The target was MgsR, a regulatory protein from Bacillus subtilis: MEQQLTFYSYPSCTSCRKTKHWLKAHQIEFNERHLFRETPTREELKYILSLTTEGIDEILATRSQTFKNLNLNIEEMTVNEVLELLIEKPKLLRRPILVDNKKLVIGYNPGELLKLSKKKTVHQSA

The starting binder was an antibody Fv: VH: QVQLVQSGAEVKKPGASVKVSCKAFGYTNNYNRMHWVRQAPGQGLEWVGWIDAFLDLINYAQKFQGRVTMTRDTSISTAYMELSRLRSDDTAVYYCARALFGKRGSYIWGQGTMVTVSS VL: DIQMTQSPSSVSASVGDRVTIACRASESINTRLNWYQQRPGKAPQLLIYAASNLASGVPSRFSGSGSGTDFTLTINSLQPEDFATYYCQQKNPSYVTFGGGTKLEIK

Computed backbone of the complex, before any changes:
């Protein structure tokens, strides 16, 4: 099945609202995943990780109040333990997260979002 | 506390292979991707590739496709880079490097392994 | 692949000077750019990540700027320990490319 752009977000996130507006203004179709109602699965998180450069710390919201309130010693946790934590507490994810077959965009980032729109091909003859 | 220790210097003839090891000490359960970077004498840094043992993924620089193999042994916290069909322009210091998990803006590098390829 | 062009290849400066080093990507990399300092005989050390953020323990006289294709490392008020070679590095999720380096020498 051809992979459509997946947009992981939630409504009170300012960057998420800006990104959604940008996508609609550029007529990019997307499948919106609500972090509270449609929490990322373990396999979805592993796929997101496969698209990162440095791994799981690129997707952690370490500056969020939710993360600070947990007072975790991340340096002593395994990647698997952090992954399970993210499944349990998706507010710890940086947001929004946009994923297609081969590209990852984290946060509101028009420069990177333009790369998603450039997947349009030249018009094909019927 | 986290440290990368590489295997010792190697002298090889053209056409041989070399396998460089990189052992991690310290927080072994915070393993990020291991990058390999080389530097020929008097020259700049050149990325060779990375291995991600958690995701079971590898990416090689196009220049090294078909000649480089990156592996790891998780039981001893060691990553390996093997370069085959060596030639004199493969003479370089080979580094392993990775970002420290949870400490953005921190990278650790191994001490480097000098590989000399000469007749 | 993305090529990184770094200029100048060398620069001579005095302690106290302000130095600017440029790095240009062959296509947009947004802010996925790091700067490294390498002293002779030593492994590189990270100075700047994501174009403009100081790495842990790096003095505030170092700064990075830019996005897209054009990036700058600036060193204000050079100190004796700053005479080294500097590399930019782009960090595409799949691969990494370094600039050719800029050797900063004492005048």
């Amino acid at each position: 099945m051809e992979q459509q752009l997946t947009f992981y977000s939630y409504p009170s996130c300012t960057s998420c609202r800006k990104t959604k507006h940008w996508l609609k203004a550029h007529q990019i179709e997307f499948n919106e995943r609500h972090l509270f109602r449609e929490t990322p699965t373990r396999e979805e998180l592993k796929y997101i990780l496969s698209l990162t450069t440095e791994g799981i710390d690129e997707i952690l919201a370490t500056r969020s109040q939710t993360f600070k309130n947990l007072n975790l010693n991340i340096e002593e946790m395994t990647v698997n333990e952090v992954l399970e934590l993210l499944i349990e507490k998706p507010k710890l994810l940086r947001r929004p997260i946009l994923v297609d077959n081969k590209k990852l965009v984290i946060g509101y980032n028009p420069g990177e979002l333009l790369k998603l729109s450039k997947k349009k091909t030249v018009h094909q003859s019927a | 506390q986290v440290q990368l220790v590489q295997s010792g210097a190697e002298v090889k003839k053209p056409g041989a292979s070399v396998k460089v090891s990189c052992k991690a000490f310290g927080y072994t359960n915070n393993y990020n991707r291991m990058h390999w970077v080389r530097q020929a004498p008097g020259q700049g840094l050149e990325w060779v590739g990375w291995i991600d043992a958690f995701l079971d993924l590898i990416n090689y620089a196009q220049k090294f496709q078909g000649r480089v193999t990156m592996t790891r042994d998780t039981s001893i916290s060691t990553a390996y880079m093997e370069l085959s069909r060596l030639r004199s322009d493969d003479t370089a210091v080979y580094y392993c490097a990775r970002a420290l998990f949870g400490k953005r803006g921190s990278y650790i590098w191994g001490q480097g392994t000098m590989v000399t390829v000469s007749s | 692949d993305i090529q990184m062009t770094q200029s100048p290849s060398s620069v001579s400066a005095s302690v106290g000077d302000r130095v600017t080093i440029a790095c240009r990507a062959s296509e947009s990399i947004n802010t996925r750019l790091n700067w490294y300092q390498q002293r002779p005989g030593k492994a590189p050390q990270l100075l700047i990540y994501a174009a403009s953020n100081l790495a842990s323990g790096v003095p505030s006289r170092f700064s990075g700027s830019g996005s897209g294709t054009d990036f700058t490392l600036t060193i204000n008020s050079l100190q004796p320990e700053d005479f080294a070679t500097y590399y930019c590095q782009q960090k595409n999720p799949s691969y990494v490319t370094f600039g050719g380096g800029t050797k900063l020498e004492i005048k």

The site centred on an MgsR loop, Thr52 to Gly55, and its flanking helices. It offered exposed backbone, the acidic Glu54 and Asp57, and a hydrophobic patch including Leu49, Ile56, Ile74 and Val79. VH covered most of this surface, while VL shared the loop and reached Glu112 and Lys115.

Binder residues are marked VH or VL, unmarked residues belong to MgsR, and numbering is sequential along each chain. All structures and binding effects are computed estimates that experiments would have to confirm.

The first mutant, VH Arg104Pro, replaced an arginine in CDR-H3 that lay close to the target's Arg94. What this change did, basically, was boost predicted binding. The proline made no steady contact, although VH Phe54 now touched Leu83. Relief of repulsion between two positive charges was the likely reason, and the mutant became the current lead.

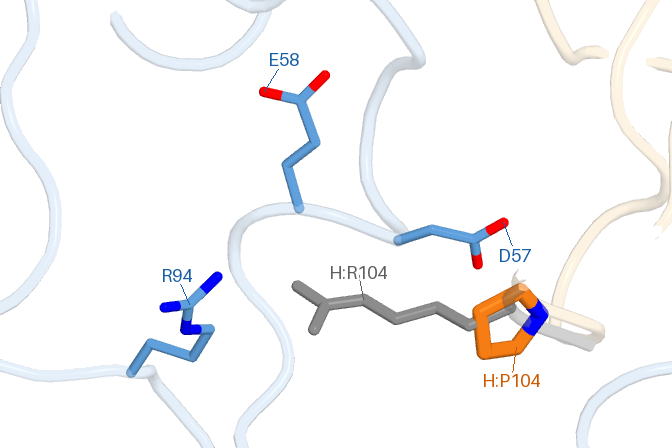
VH Arg104Pro near Asp57, Glu58 and Arg94, with the old side chain gray, the new one orange and target residues blue. Only one of the repeated predictions is pictured each time, with dashes for its possible hydrogen bonds; the text follows the consensus of the predictions, so the two can differ.

VH Tyr107Met + VL Pro93Asn changed residues resting against Glu54 and Thr52, respectively. The predicted binding outlook was neutral, and the lead was kept. The asparagine hydrogen-bonded to Leu51 and Thr53, but the methionine found no partner and VH Arg33 lost two hydrogen bonds, so gains and losses may have cancelled.

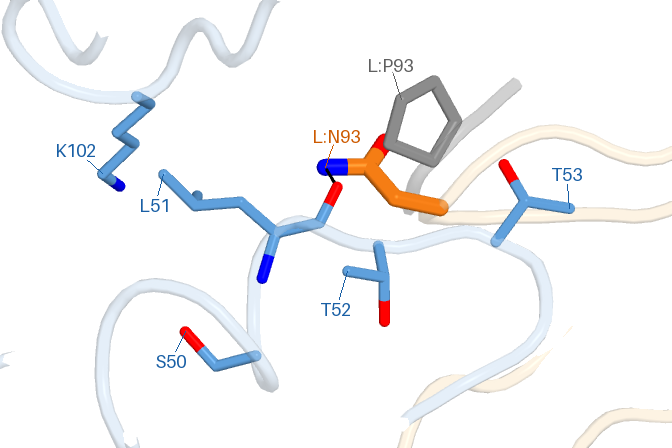
VL Pro93Asn beside Leu51, Thr52 and Thr53.

VH Ala99Tyr + VL Ser28Gln replaced an alanine that grazed Glu54 and a serine whose backbone bonded to Lys115. The computed verdict was neutral, and neither change was adopted. The tyrosine hydrogen-bonded to Asp57 and the glutamine reached Gly111, perhaps offset by lost salt bridges to Glu75 and Glu112.

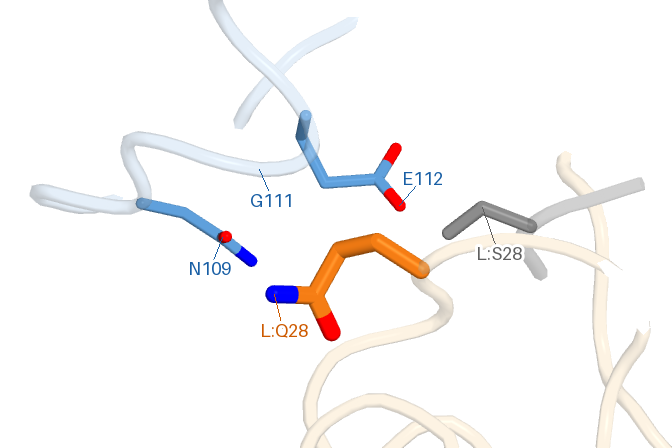
VL Ser28Gln near Asn109, Gly111 and Glu112.

VH Lys103Val + VL Pro93Val altered a lysine paired with Glu75 and the proline against Thr52. Their effect was to reduce predicted binding, and both were discarded. VH Val103 made no lasting contact, while VL Val93 touched Leu51. The missing salt bridge was a weak explanation, since the previous mutant had lost it without penalty.

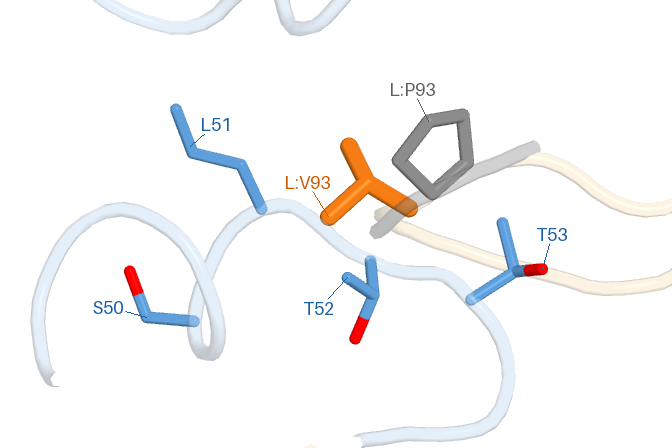
VL Pro93Val beside the stretch from Ser50 to Thr53.

In VH Phe101Val + VH Tyr107His, the original phenylalanine had contacted Ile56, Asp57, Ile74 and Val82, and the tyrosine Glu54. The modelled outlook was neutral, leaving the lead in place. The histidine had no steady partner, but the valine retained Ile56 and Ile74, which may have been enough hydrophobic contact here.

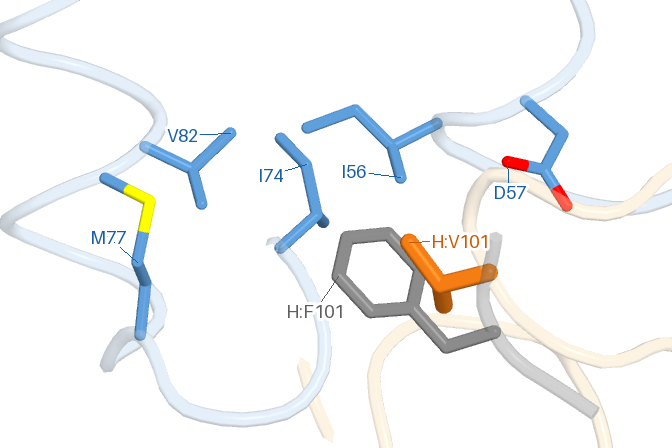
VH Phe101Val with Ile56, Asp57, Ile74 and Val82.

VH Ile58Thr changed a CDR-H2 residue with no regular target contact. The prediction came out neutral, and the change was dropped. Threonine likewise stayed off the target, suggesting that this side chain mattered little to the interface.

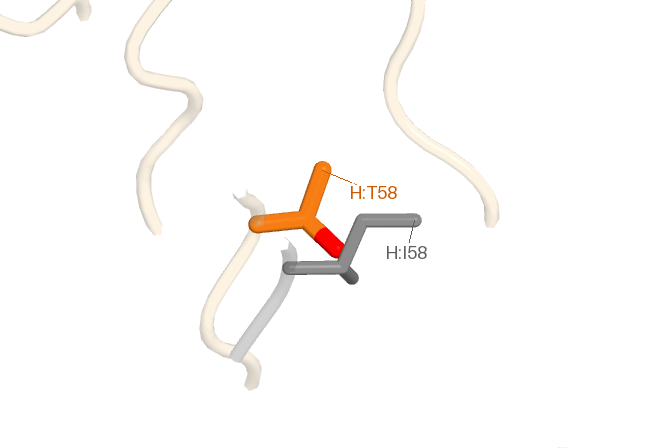
VH Ile58Thr, with no target residue close enough to draw.

VH Tyr27Val + VL Arg32Gln replaced a ring lying against Glu75 and an arginine salt-bridged to Glu112. The pair lowered predicted binding and was rejected. Neither new residue engaged the target, and contacts with Lys46, Val79 and Leu83 were lost elsewhere. The cost was probably cumulative, since neutral mutants had also lost the Glu112 bridge.

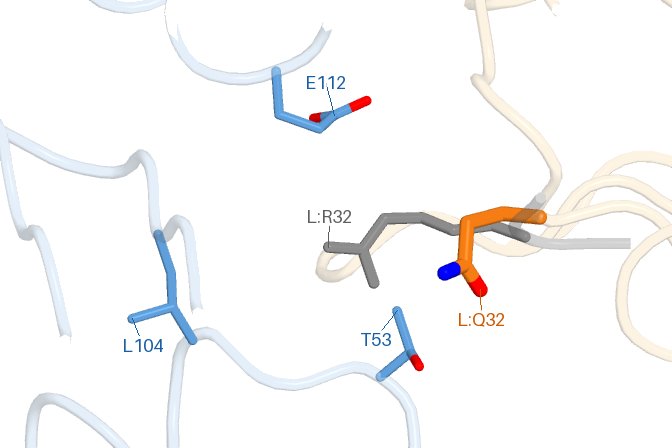
VL Arg32Gln with Thr53, Leu104 and Glu112.

VH Leu57Ser + VL Pro93Gln changed residues touching Ser50 and Thr52. The expected effect on binding was neutral, so the lead stood. The serine let go of Ser50, while the glutamine met Leu51 and hydrogen-bonded to the Lys102 backbone, possibly compensating.

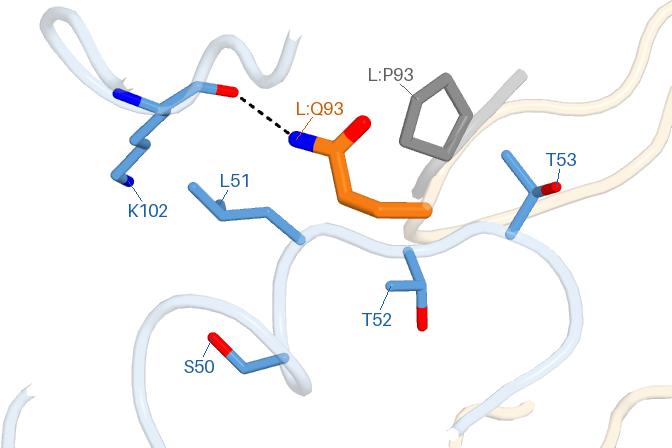
VL Pro93Gln near Leu51, Thr52 and Lys102.

VH Asn29Trp replaced a CDR-H1 asparagine that sat against Thr78. The computed verdict was a large loss, and the mutant was discarded. It could not be placed reliably on MgsR, so no contacts explained the result, although the bulky indole may have been hard to accommodate.

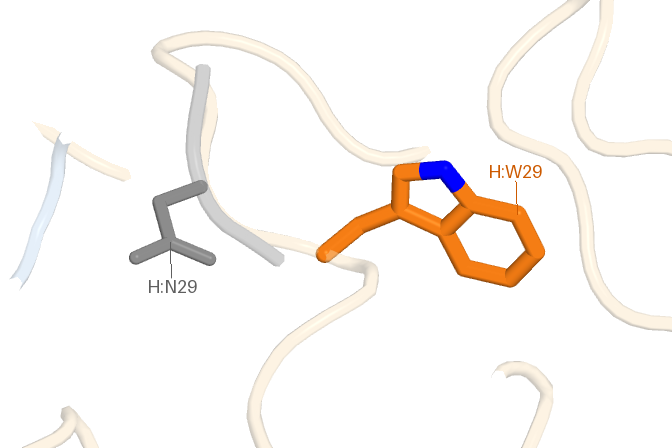
VH Asn29Trp, with the old binder laid onto the new pose and no target residue close enough to draw.

VH Tyr27His + VH Asn29Ile altered residues contacting Glu75 and Thr78. These changes left predicted binding about as it was and were not retained. The histidine touched Glu76, and the isoleucine lay against Met77 and Thr78. VH position 29 thus accepted a hydrophobic residue in this pair, suggesting that tryptophan's problem had been size or shape.

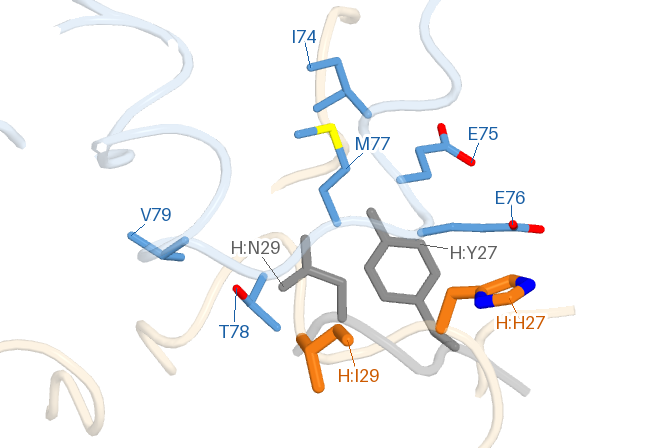
VH Tyr27His + VH Asn29Ile along the stretch from Ile74 to Val79.

VH Leu55Trp + VL Asn30Tyr replaced a leucine touching Lys46, Leu49 and Ser50 and an asparagine hydrogen-bonded to Glu112. The predicted outlook was neutral, and the lead was unchanged. The tryptophan spread over Leu49, Ile56, Val79, Val82 and Leu83, and the tyrosine bonded to Asn109. However, VH Tyr31, VH Phe54 and VH Phe101 each lost a contact on that hydrophobic patch, so the indole probably just displaced its neighbours.

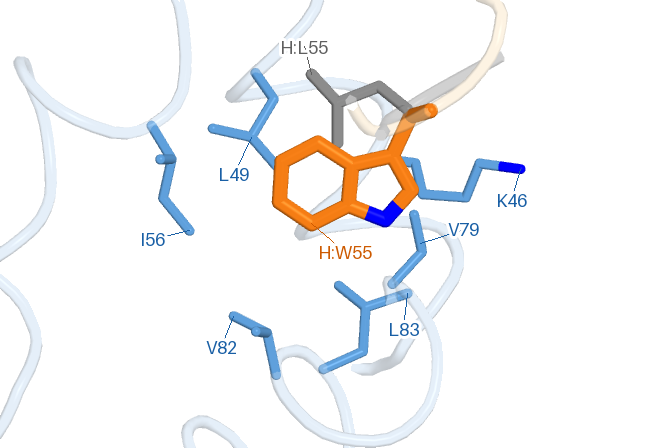
VH Leu55Trp with Leu49, Ile56, Val79 and Leu83, the old binder laid onto the new pose.

VH Asn32Lys + VH Ser106Phe changed an asparagine that only brushed Glu54 and Asp57 and a serine with no steady contact. The computed verdict was a gain, and this mutant became the current lead. The lysine formed salt bridges to both acids and a hydrogen bond to the Glu54 backbone, whereas the phenylalanine stayed clear of the target. Charge pairing was the likeliest cause, though neither change was tested alone.

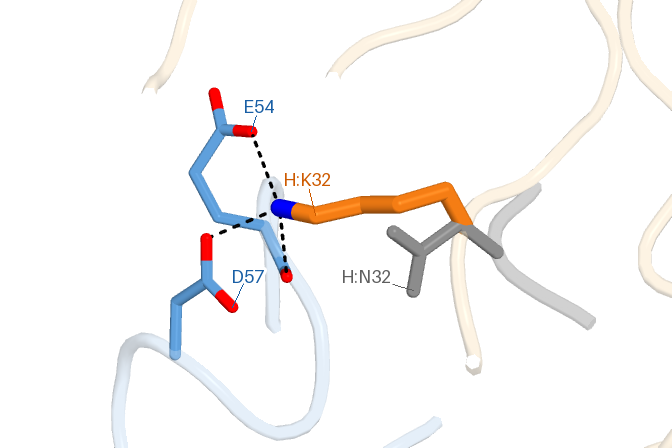
VH Asn32Lys with Glu54 and Asp57.

VH Phe54Val + VH Phe101Val replaced two rings, the first against Lys46, Val79 and Leu83, the second against Asp57, Leu60, Ile74 and Glu75. The pair sharply reduced predicted binding and was rejected. VH Val54 touched Ile56 and Val79, but VH Val101 scarcely reached the target, and VH Tyr31 lost contacts from Met77 to Val79. Since VH Phe101Val had been tolerated earlier, the damage probably came from shrinking VH Phe54 or both rings together, though the lead had also changed.

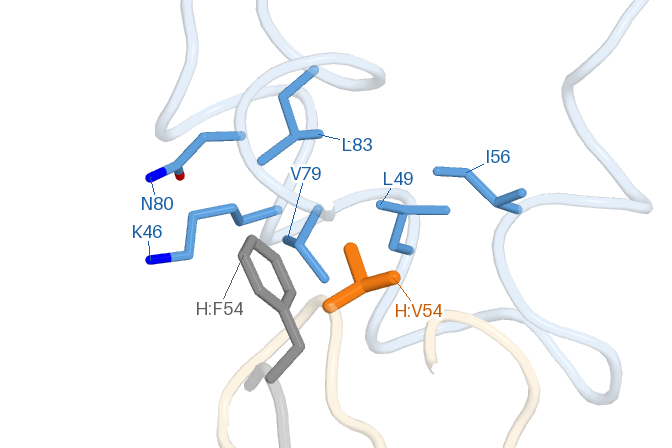
VH Phe54Val with Lys46, Ile56, Val79 and Leu83.

VH Phe54Tyr + VL Pro93Asn changed the same CDR-H2 ring and a proline now touching Leu51, Thr52 and Thr53. The predicted outlook was slightly positive, making this the current lead. The pose shifted, with the tyrosine keeping only Val79 and the asparagine making glancing contacts. VH Arg33 gained hydrogen bonds to Thr52 and Thr53, which may have narrowly outweighed those lost by VH Tyr31. Neither change could be credited separately.

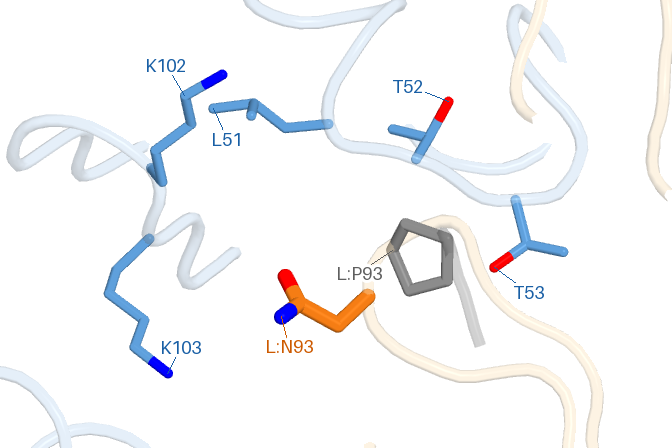
VL Pro93Asn near the target's Leu51, Thr53 and Lys103.

VH Ala99Asn + VL Asn92Gln replaced residues in light contact, the first with Glu54 and the second with Thr53 and Lys115. The modelled verdict was neutral, and the lead was kept. The new amides hydrogen-bonded to Asp57 and Lys115, but VH Lys32 lost its Asp57 salt bridge, apparently trading one polar interaction for another.

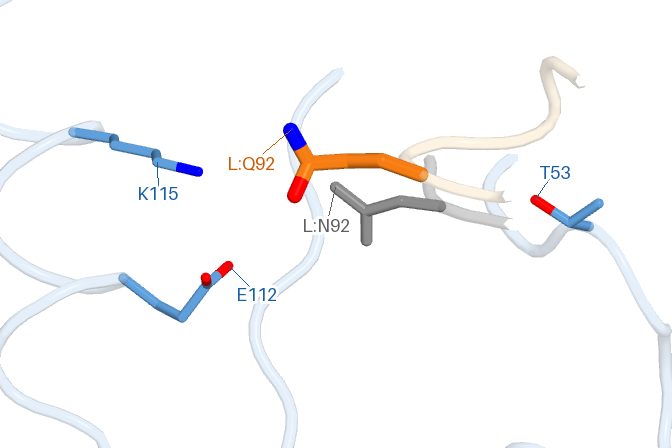
VL Asn92Gln with Thr53, Glu112 and Lys115.

VH Lys32Arg exchanged the lysine paired with Asp57 for another basic residue. Its effect was to reduce predicted binding, so lysine stayed. Arginine preserved the salt bridge, but VH His35 lost its bond to Glu54 and CDR-H2 lost contacts with Lys46 and Leu49. The larger guanidinium group may have disturbed the surrounding fit.

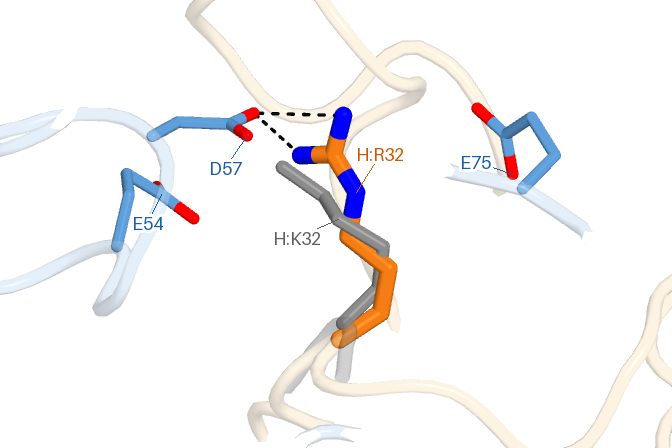
VH Lys32Arg with Glu54, Asp57 and Glu75.

VL Ser94Asp replaced a serine that touched Leu51 and hydrogen-bonded to Ser50, Thr52 and Thr53. The predicted outlook was neutral, and the change was not adopted. In a shifted pose, the aspartate had no steady contact and VH Arg33 lost hydrogen bonds. New bonds from VH Asn30 and VH Tyr31 to Ile74, Glu75 and Met77 may have made up the difference.

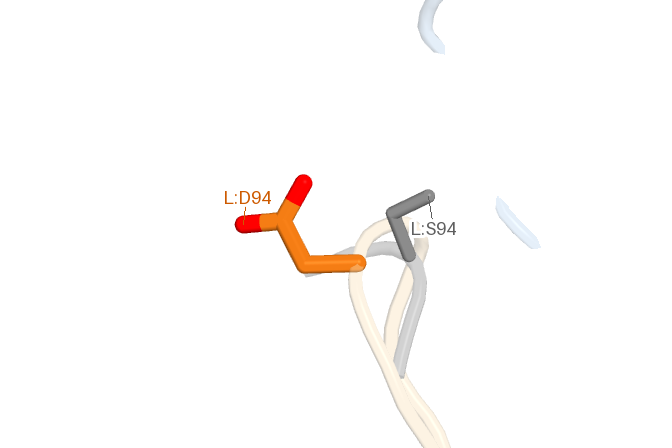
VL Ser94Asp, with the old binder laid onto the new pose and no target residue near enough to show.

VH Leu55Tyr + VH Asp56Tyr changed a leucine that touched Leu49 and Val79 and bonded through its backbone to Lys46, along with an aspartate lacking steady contact. The computed verdict was a large loss, and the pair was rejected. No trustworthy binding arrangement emerged to explain it. Tryptophan had been tolerated at VH position 55 in an earlier lead, so bulk there alone seemed less likely than crowding by two rings or loss of the aspartate.

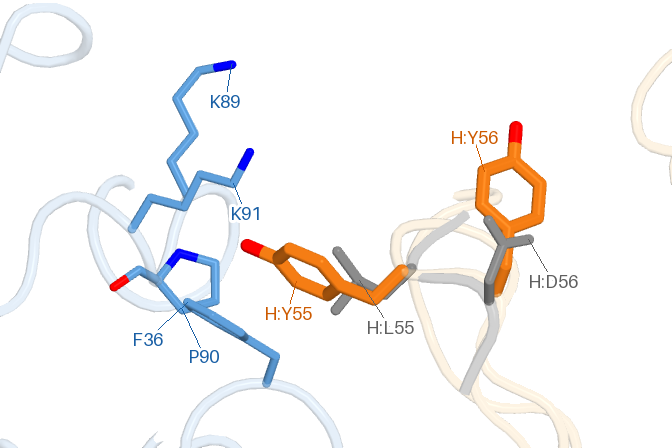
VH Leu55Tyr + VH Asp56Tyr with the target's Phe36, Lys89, Pro90 and Lys91, the old binder laid onto the new pose.

The best design carried VH Asn32Lys + VH Phe54Tyr + VH Arg104Pro + VH Ser106Phe + VL Pro93Asn. Its interface was modelled with confidence, and it was predicted to bind far better than the starting Fv.

Its sequence was: VH: QVQLVQSGAEVKKPGASVKVSCKAFGYTNNYKRMHWVRQAPGQGLEWVGWIDAYLDLINYAQKFQGRVTMTRDTSISTAYMELSRLRSDDTAVYYCARALFGKPGFYIWGQGTMVTVSS VL: DIQMTQSPSSVSASVGDRVTIACRASESINTRLNWYQQRPGKAPQLLIYAASNLASGVPSRFSGSGSGTDFTLTINSLQPEDFATYYCQQKNNSYVTFGGGTKLEIK

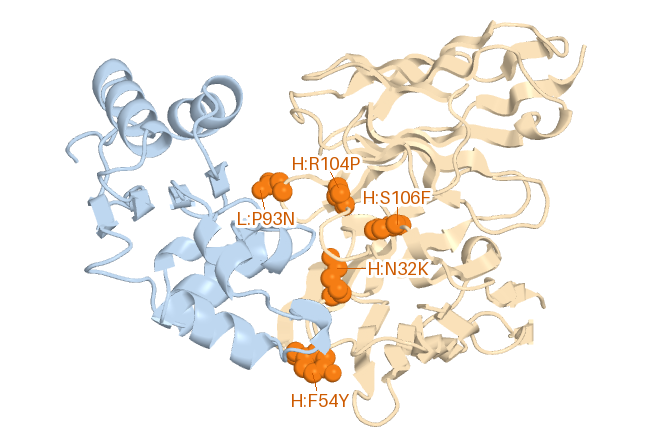
The final complex, with MgsR pale blue, the binder pale orange and side chains that differ from the start as orange spheres.

The predictions favored a binder that met the central loop and its acids with positive charges and hydrogen-bond donors. VH Lys32 paired with Asp57, where lysine outperformed arginine, while VL Lys91 and VH His35 engaged Glu54. VH Arg33 and VL Ser94 bonded to the loop backbone, although the serine proved replaceable. At the edge, VL Arg32 and VL Glu27 paired with Glu112 and Lys115.

On the hydrophobic patch, the predictions favored aromatic rings at VH positions 31, 54 and 101, supported by VH Leu55 and VH Leu57. They argued against arginine at VH position 104 beside the target's Arg94, tryptophan at VH position 29, paired tyrosines at VH positions 55 and 56, and shrinking VH positions 54 and 101 together. They also disfavored VH Tyr27Val + VL Arg32Gln and VH Lys103Val + VL Pro93Val, both of which removed peripheral contacts. New contacts that merely displaced existing ones generally brought no predicted gain.